Target, GSK3B-interacting protein from Cecidomyiini: MSAIQNPNNGCDAINWPDEANAVINDIKSHVRQLFISTILPPTDLDIYLNCETLESKKCTIRLSNDGFQIVSNSFDKIEDLNGYPYETPYALLNELSPAYINSFGNELTNALFNLQRNEE

Starting binder, a nanobody (VHH): QVQLVESGGGLVQPGGSLRLSCAASGFRLSSYESSWVRQAPGEGFEWVSSIDTGGNTYDGDSAKGRFTTSRDDAKNTLYLQMSNLQPEDTGVYYCATIYYYNGKIIIHSWGQGTQVTVSS

Modelled complex:
Amino acid sequence: MSAIQNPNNGCDAINWPDEANAVINDIKSHVRQLFISTILPPTDLDIYLNCETLESKKCTIRLSNDGFQIVSNSFDKIEDLNGYPYETPYALLNELSPAYINSFGNELTNALFNLQRNEE
Amino acid sequence: QVQLVESGGGLVQPGGSLRLSCAASGFRLSSYESSWVRQAPGEGFEWVSSIDTGGNTYDGDSAKGRFTTSRDDAKNTLYLQMSNLQPEDTGVYYCATIYYYNGKIIIHSWGQGTQVTVSS
């Protein structure tokens, strides 16, 4: 079990590539693509992810201490969207992708259904 | 012993409100993502709403704008505040705790459910 969900305890400088990879591993099955931008380099303060939702919507996400912020409606770009930062990738996807909501819900309900059947 | 016990269900009129509780014992709710799921007679499970370890909530289509999930860490209890209830909200409501393993949802625990009936 990874300690990635607690890396923002604030004791040391954050390794943003490690944080980005943890996010990717957590949600990759709920999107078509999610990967670290090779065009927008990480800094000590942030890193950029390219996301394609199940609806085929594309965006660039800035990951920082402020959270997850959509900065473009395409890959590898920063535009002046001034969007609200989300505290978690799930909150961002819940707003951006109706198919993500269905994918999460289906996985949860299937897991419960399978557990119930195995108890019979 | 790990246990989740739902309560607070009952008969309400359309347009009414109800608050469900899910009391946890044997573990801390704040260590897991918690979800509400419901099942109408003769139907499969439907995801209602979830709250992550950091307290951020996200909702399925049926809950948006009407239901609010919250967690009281001191009481180790999960809540679902439901408003503007309609007959299609009738069903058994379950709480479940989950974690992720290799990007997949694993059910940690779930309860026996509480019945909500909405009818005039």

The site centred on a target helix presenting F104, L108, L112 and F113. Binder framework residues V37, F45, W47 and W110 covered this hydrophobic face together with I98, I105 and I107 of CDR3, while CDR2 reached the polar target residues E87 and N94.

Nothing was measured experimentally; all structures and binding effects were computed. Numbering is sequential along each chain and follows no antibody scheme. Each round mutated the best binder so far, called the reference, and residues belong to the binder unless assigned to the target.

## Round 1: S50R/I107L

S50 in CDR2 grazed target F104, and I107 in CDR3 rested against target A111, L112 and L115. S50R/I107L was predicted to diminish binding, so the starting design remained the reference. The variant could not be placed reliably on the target. A bulky charge beside target F104 or a reshaped side chain against the helix could each have been responsible.

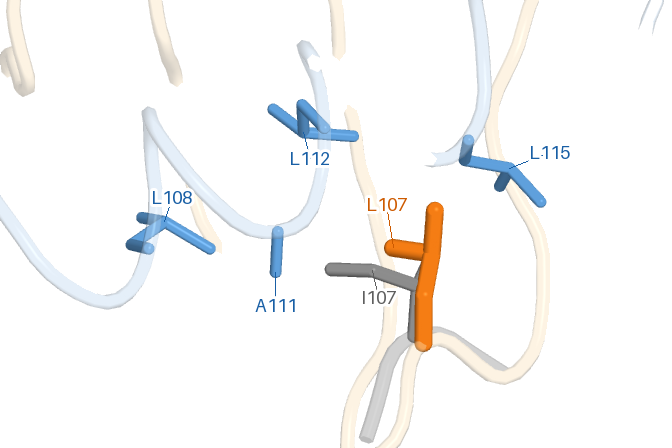
I107L, with the variant overlaid on the earlier pose, showing the old side chain in gray, the new in orange and target L108, A111, L112 and L115 in blue. These views use one predicted model apiece and draw its polar contacts as dashes; the discussion ignores those that don't recur across predictions.

## Round 2: N56R

N56 in CDR2 lay against target E87 and hydrogen-bonded to it. With N56R, predicted affinity increased, and the variant became the reference. The arginine contacted target Y86 and donated a hydrogen bond to the backbone of target Y84. Its greater length probably let it lie along the aromatic ring while reaching a carbonyl in this target loop.

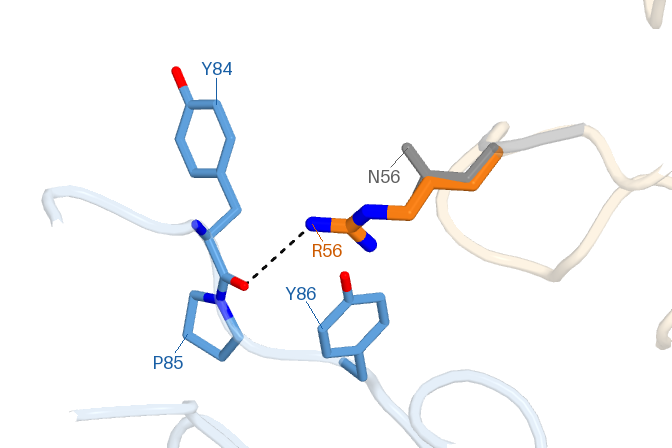
N56R beside target Y84, P85 and Y86, with the old binder overlaid on the new pose.

## Round 3: Y100F/I106V

Both mutations fell in CDR3, where binder Y100 leaned on target Y90 and I106 had no consistent partner. The modelled interaction got stronger, and both were carried forward. F100 contacted target F104 as well as Y90, whereas V106 still made no steady contact. Losing the hydroxyl may have let the ring settle between the two target aromatics, although neither mutation was tested alone.

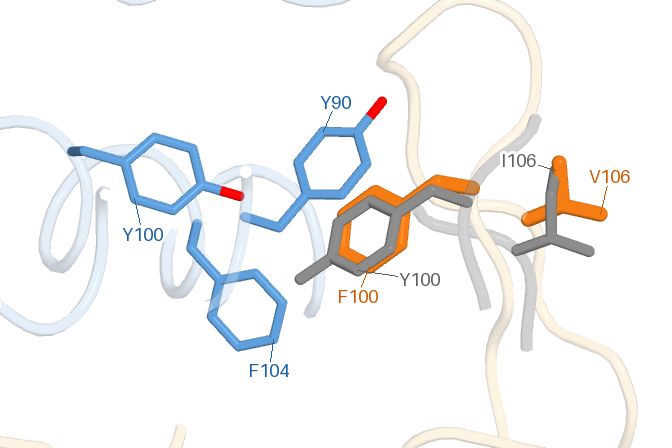
Binder mutations Y100F/I106V, shown with the target's Y90, Y100 and F104.

## Round 4: F100L/Y101F/K104G/I105R

Of these CDR3 residues, F100 contacted target Y90 and F104, Y101 had no steady partner, and K104 brushed target E107. I105 lay against target F104, E107 and L108, with a backbone hydrogen bond to that glutamate. Predicted affinity decreased sharply, and the reference was kept. No dependable binding geometry emerged. Losing an aromatic ring and placing a charge on the hydrophobic helix face were plausible causes, but the four effects could not be separated.

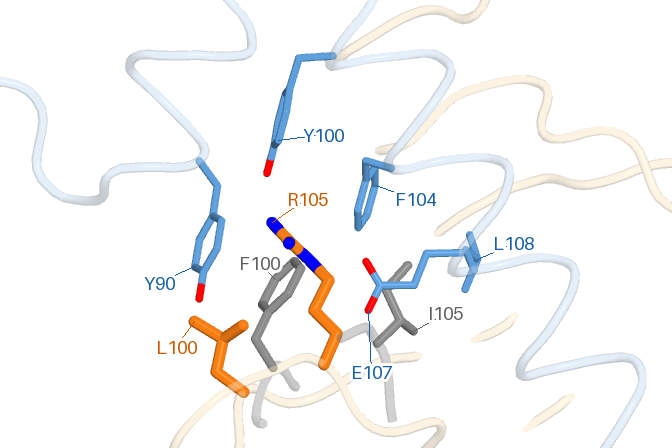
I105R and F100L with target Y90, Y100, F104, E107 and L108.

## Round 5: S50D/R56I/Y58H/Y101R

In the reference, S50 lightly touched target F104, and R56 lay on target Y86, now bonding to the backbone of target P85. Y58 contacted target N94 and F104, hydrogen-bonding to the former, and Y101 had no regular partner. The combination was predicted to diminish binding greatly and was discarded.

I56 lost hold of the target loop, and the hydrogen bond from T53 to target E87 disappeared. H58 retained target N94 but lost target F104, which now had the acidic D50 against it; R101 made no steady contact. Both the released loop and a carboxylate beside a nonpolar ring may have contributed.

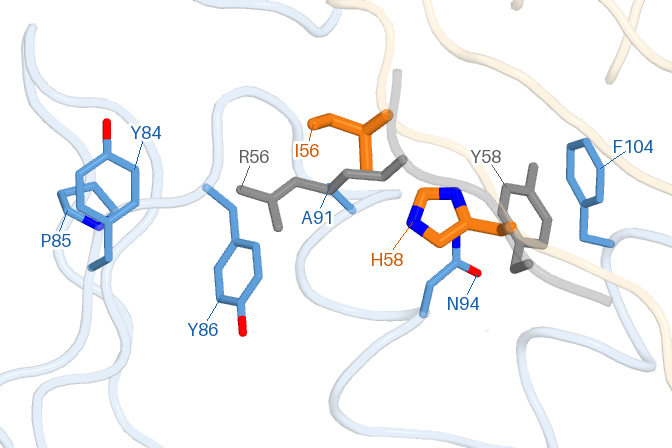
Y58H and R56I with target Y84, P85, Y86, N94 and F104.

## Round 6: F100E

This mutation put glutamate in place of the CDR3 ring that contacted target Y90 and F104. The modelled interaction became much weaker, and F100 stayed. Although the variant's pose was uncertain, the result suggested that this aromatic patch needed a nonpolar partner and could not repay the cost of stripping water from a carboxylate.

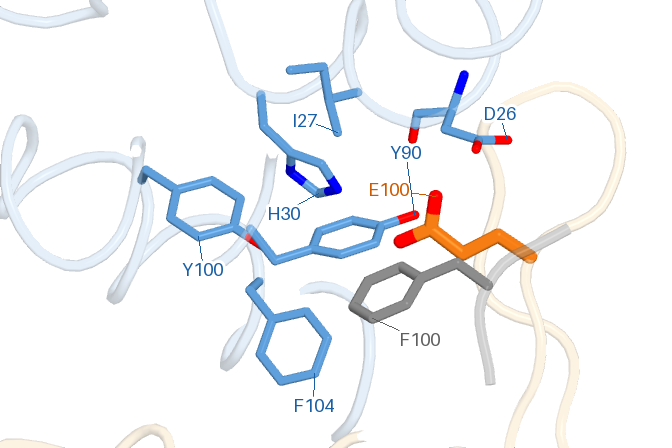
F100E among target D26, H30, Y90, Y100 and F104.

## Round 7: I105N

I105 in CDR3 sat against target F104, E107 and L108 and bonded to the glutamate through its backbone. Asparagine caused a large decrease in predicted affinity and was not kept. No reliable complex was obtained. Because asparagine can in principle make the same backbone bond, the loss of hydrophobic side-chain surface was the likelier cause.

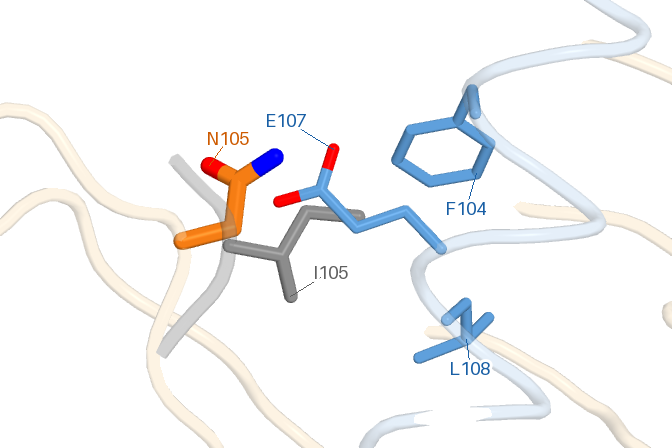
I105N near target F104, E107 and L108, with the variant superposed on the earlier pose.

## Round 8: G103N

G103 in CDR3 made glancing contact with target D26, H30 and Y90. G103N was predicted to diminish binding severely, leaving the reference unchanged. The variant had no well-defined placement. Glycine fits tight spaces and adopts backbone angles that most residues disfavor, and either property may have mattered here.

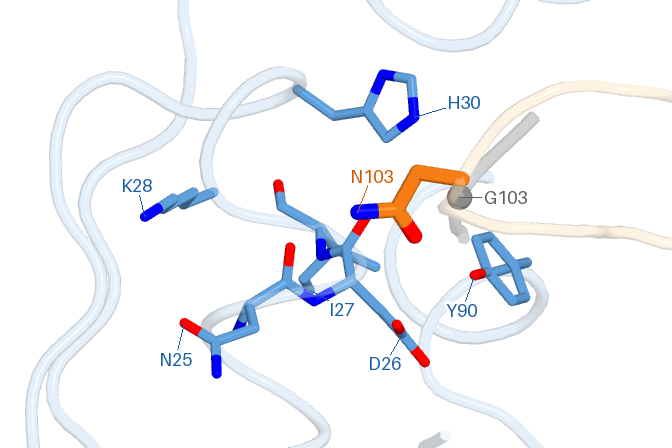
G103N near target D26, H30 and Y90, with the variant superposed on the earlier pose.

## Round 9: S50V/D52G/D59W/F100Y

S50, D52 and D59 in CDR2 only skimmed target F104, A91 and I101, respectively, while F100 engaged target Y90 and F104. The modelled interaction got far weaker, and the set was dropped. New contacts could not be assigned with confidence. Tyrosine had been accommodated at binder position 100 in the starting design, so the CDR2 mutations probably contributed, perhaps through added bulk or a looser backbone.

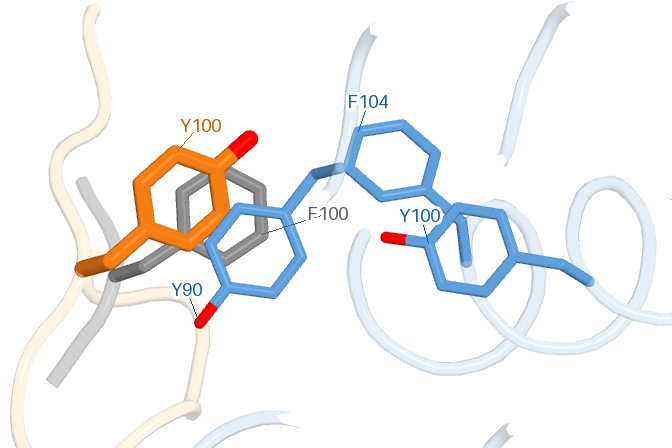
Binder mutation F100Y with the target's Y90, Y100 and F104.

## Round 10: E33Q

E33 in CDR1 rested on target F104. Predicted affinity was essentially unchanged by E33Q, and the reference retained glutamate. Q33 made the same contact, suggesting that the shared length and shape of these side chains mattered more than charge.

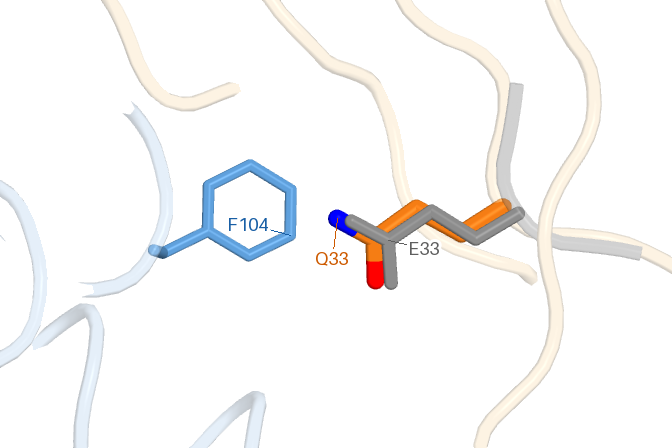
E33Q beside target F104.

## Round 11: N102R

N102 in CDR3 had only marginal contact with target D26. N102R was predicted to boost binding and entered the reference. The arginine's contact with that aspartate was just as marginal, so direct contacts did not explain the gain. Longer-range attraction between the opposite charges was one possibility.

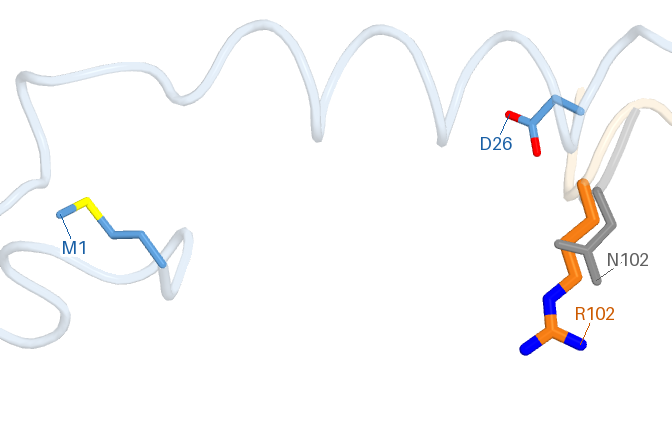
N102R with target M1 and D26.

## Round 12: G103F

In the updated reference, the backbone of G103 hydrogen-bonded to target H30 and Y90. Phenylalanine made the modelled interaction much weaker and was rejected. F103 instead contacted target V23, L63 and F68. F100 gained contact with target T88 and K104 formed a salt bridge with target D26, but the backbone bond from G54 to target E87 was lost. The binder appeared to shift to make room for the ring, and the new contacts did not compensate. Together with G103N, this pointed to a need for glycine.

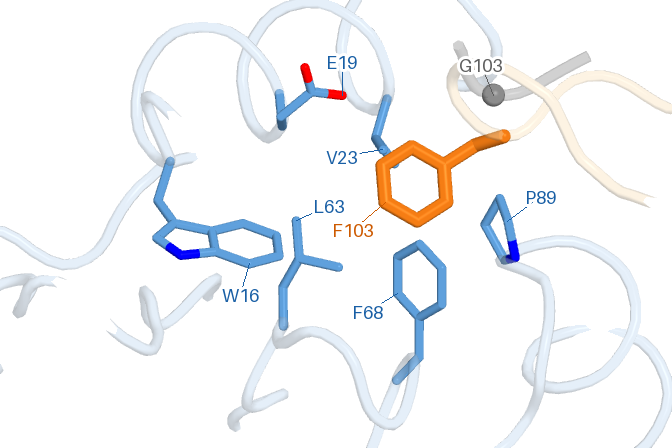
G103F with target V23, L63 and F68, with the old binder overlaid on the new pose.

## Round 13: F100L/I107L

Leucine replaced both F100, which contacted target Y90 and F104, and I107, which contacted target A111, L112 and L115. Predicted affinity decreased steeply, and neither mutation was retained. The variant could not be positioned reliably. Both sites stayed nonpolar, implying that shape mattered as well as hydrophobicity. Each mutation had appeared in an earlier unfavorable combination, but neither had been isolated.

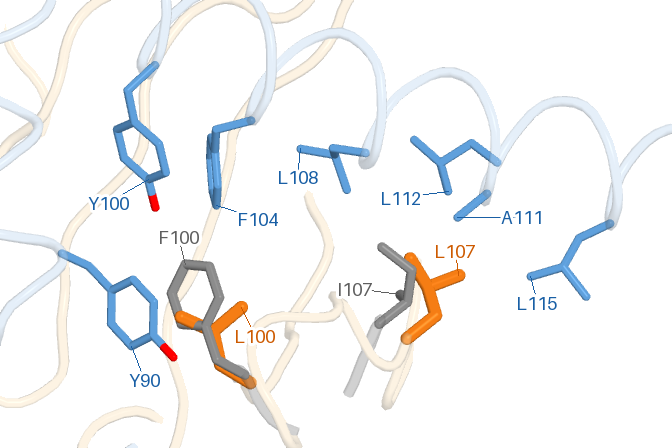
I107L and F100L with target Y90, F104, A111, L112 and L115.

## Round 14: S30R/Y58F/I98L/K104R

S30 in CDR1 had no steady partner, and Y58 in CDR2 lay against target N94 while bonding to the backbone of target A91. In CDR3, I98 contacted target F104 and K104 grazed target E107. The modelled interaction got stronger, and all four mutations passed into the reference.

R30 formed a salt bridge with target E87. F58 gave up the hydrogen bond but contacted both target N94 and F104, while L98 and R104 kept their predecessors' contacts. The new charge pair and fuller coverage of target F104 were plausible explanations, although no single mutation could be credited.

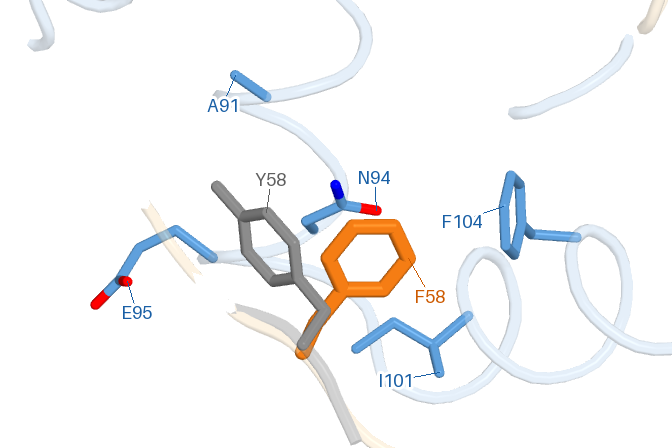
Y58F with target A91, N94, I101 and F104.

## Round 15: E33Y/F100P

E33 and F100 both touched target F104, and F100 also met target Y90. E33Y/F100P was predicted to diminish binding greatly, so the reference stood. Y33 reached both target aromatics, but P100 kept only target Y90, and the salt bridge from R30 to target E87 was lost. New contacts formed from S50 to target F104 and from L98 to target L108, with a hydrogen bond between the backbones of G103 and target D26. These did not offset the losses, which may have arisen from proline constraining CDR3 or tyrosine crowding the interface.

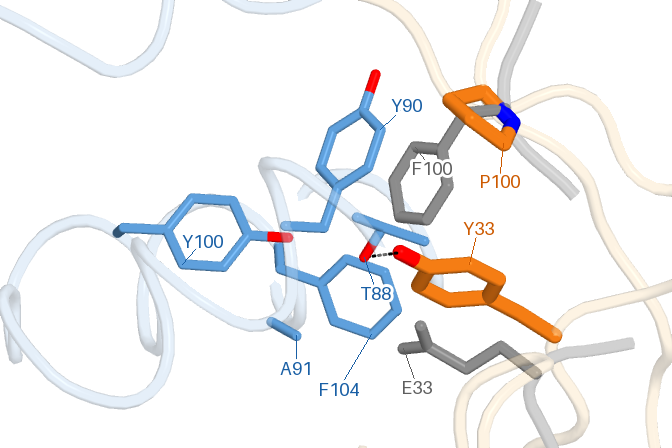
E33Y/F100P with target T88, Y90, A91 and F104.

## Round 16: S31D/E33D/S34A/R102G

In CDR1, S31 and S34 lacked steady contacts and E33 lay on target F104; R102 in CDR3 skimmed target D26. A large decrease in predicted affinity followed, and the mutations were set aside.

None of the three new CDR1 residues engaged the target consistently, and G102 only brushed target N25. R30 and T53 lost their bonds to target E87, as did Q39 to target Q116, although S50 gained contact with target F104 and R56 with target A91. Aspartate may have been too short at position 33, and a more negative binder probably suited the site's acidic residues less well.

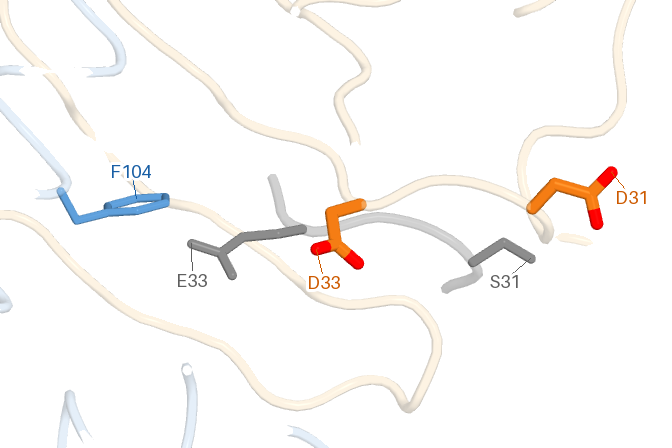
E33D and S31D with target F104.

## Round 17: F58S

F58 in CDR2 spanned target N94 and F104. With serine there, the modelled interaction got weaker, and phenylalanine was kept. S58 scarcely reached target N94, and a new contact between S50 and target F104 did not make up the difference. A large ring seemed better able to fill this space.

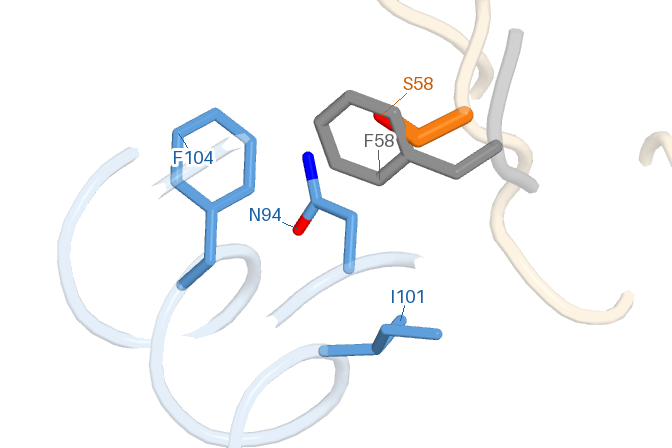
F58S with target N94, I101 and F104.

## Round 18: F58M/F100K/G103F/I107P

F58 contacted target N94 and F104, and F100 met target Y90 and F104. The G103 backbone bonded to target H30 and Y90, while I107 covered target A111, L112 and L115. Replacing all four was predicted to diminish binding severely, and the reference was retained. No trustworthy pose resulted. G103F had been strongly unfavorable alone, and a charge at the aromatic patch or a proline in CDR3 may have added to the cost.

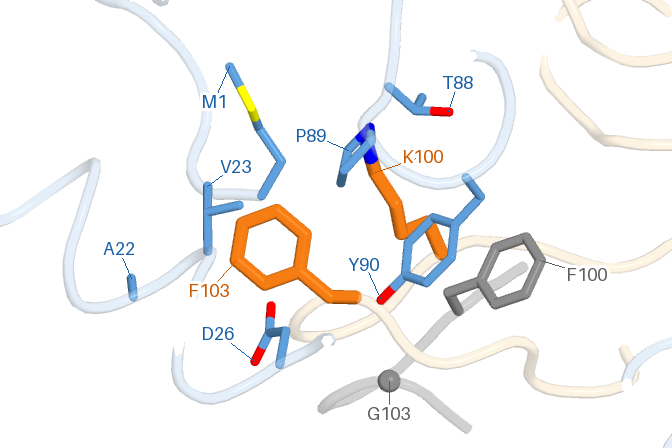
G103F and F100K near target V23, D26, T88 and Y90, with the variant superposed on the earlier pose.

## Final design

The best design was the reference from round 14, whose predicted affinity was far higher than at the start. It carried S30R/N56R/Y58F/I98L/Y100F/N102R/K104R/I106V, and its interface was modelled with confidence.

Final sequence: QVQLVESGGGLVQPGGSLRLSCAASGFRLRSYESSWVRQAPGEGFEWVSSIDTGGRTFDGDSAKGRFTTSRDDAKNTLYLQMSNLQPEDTGVYYCATLYFYRGRIVIHSWGQGTQVTVSS

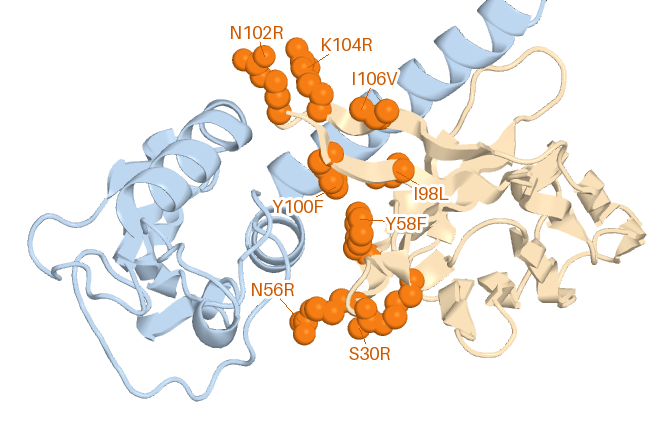
The final complex, with the target in pale blue, the binder in pale orange and side chains that differ from the start as orange spheres.

## What the target wants from a binder

The predictions favored close hydrophobic coverage of the target helix bearing F104, L108 and L112. Framework V37, F45, W47 and W110 supplied much of it, though they were never varied. Around target F104, the preferred arrangement had phenylalanine at binder positions 58 and 100, aliphatic residues at 98 and 105, and glutamate or glutamine at 33, with I107 further along the helix. Glycine was favored at 103, where the backbone approached target H30 and Y90.

At the rim, the predictions favored arginine: at 56 against target Y86 and at 102 near target D26, each supported by a single mutation, and at 30 opposite target E87, supported only in combination. They argued against a charge at 100, small polar residues at 58 or 105, and a side chain at 103. Less directly, they disfavored making the binder more acidic or treating leucine as interchangeable with F100 and I107.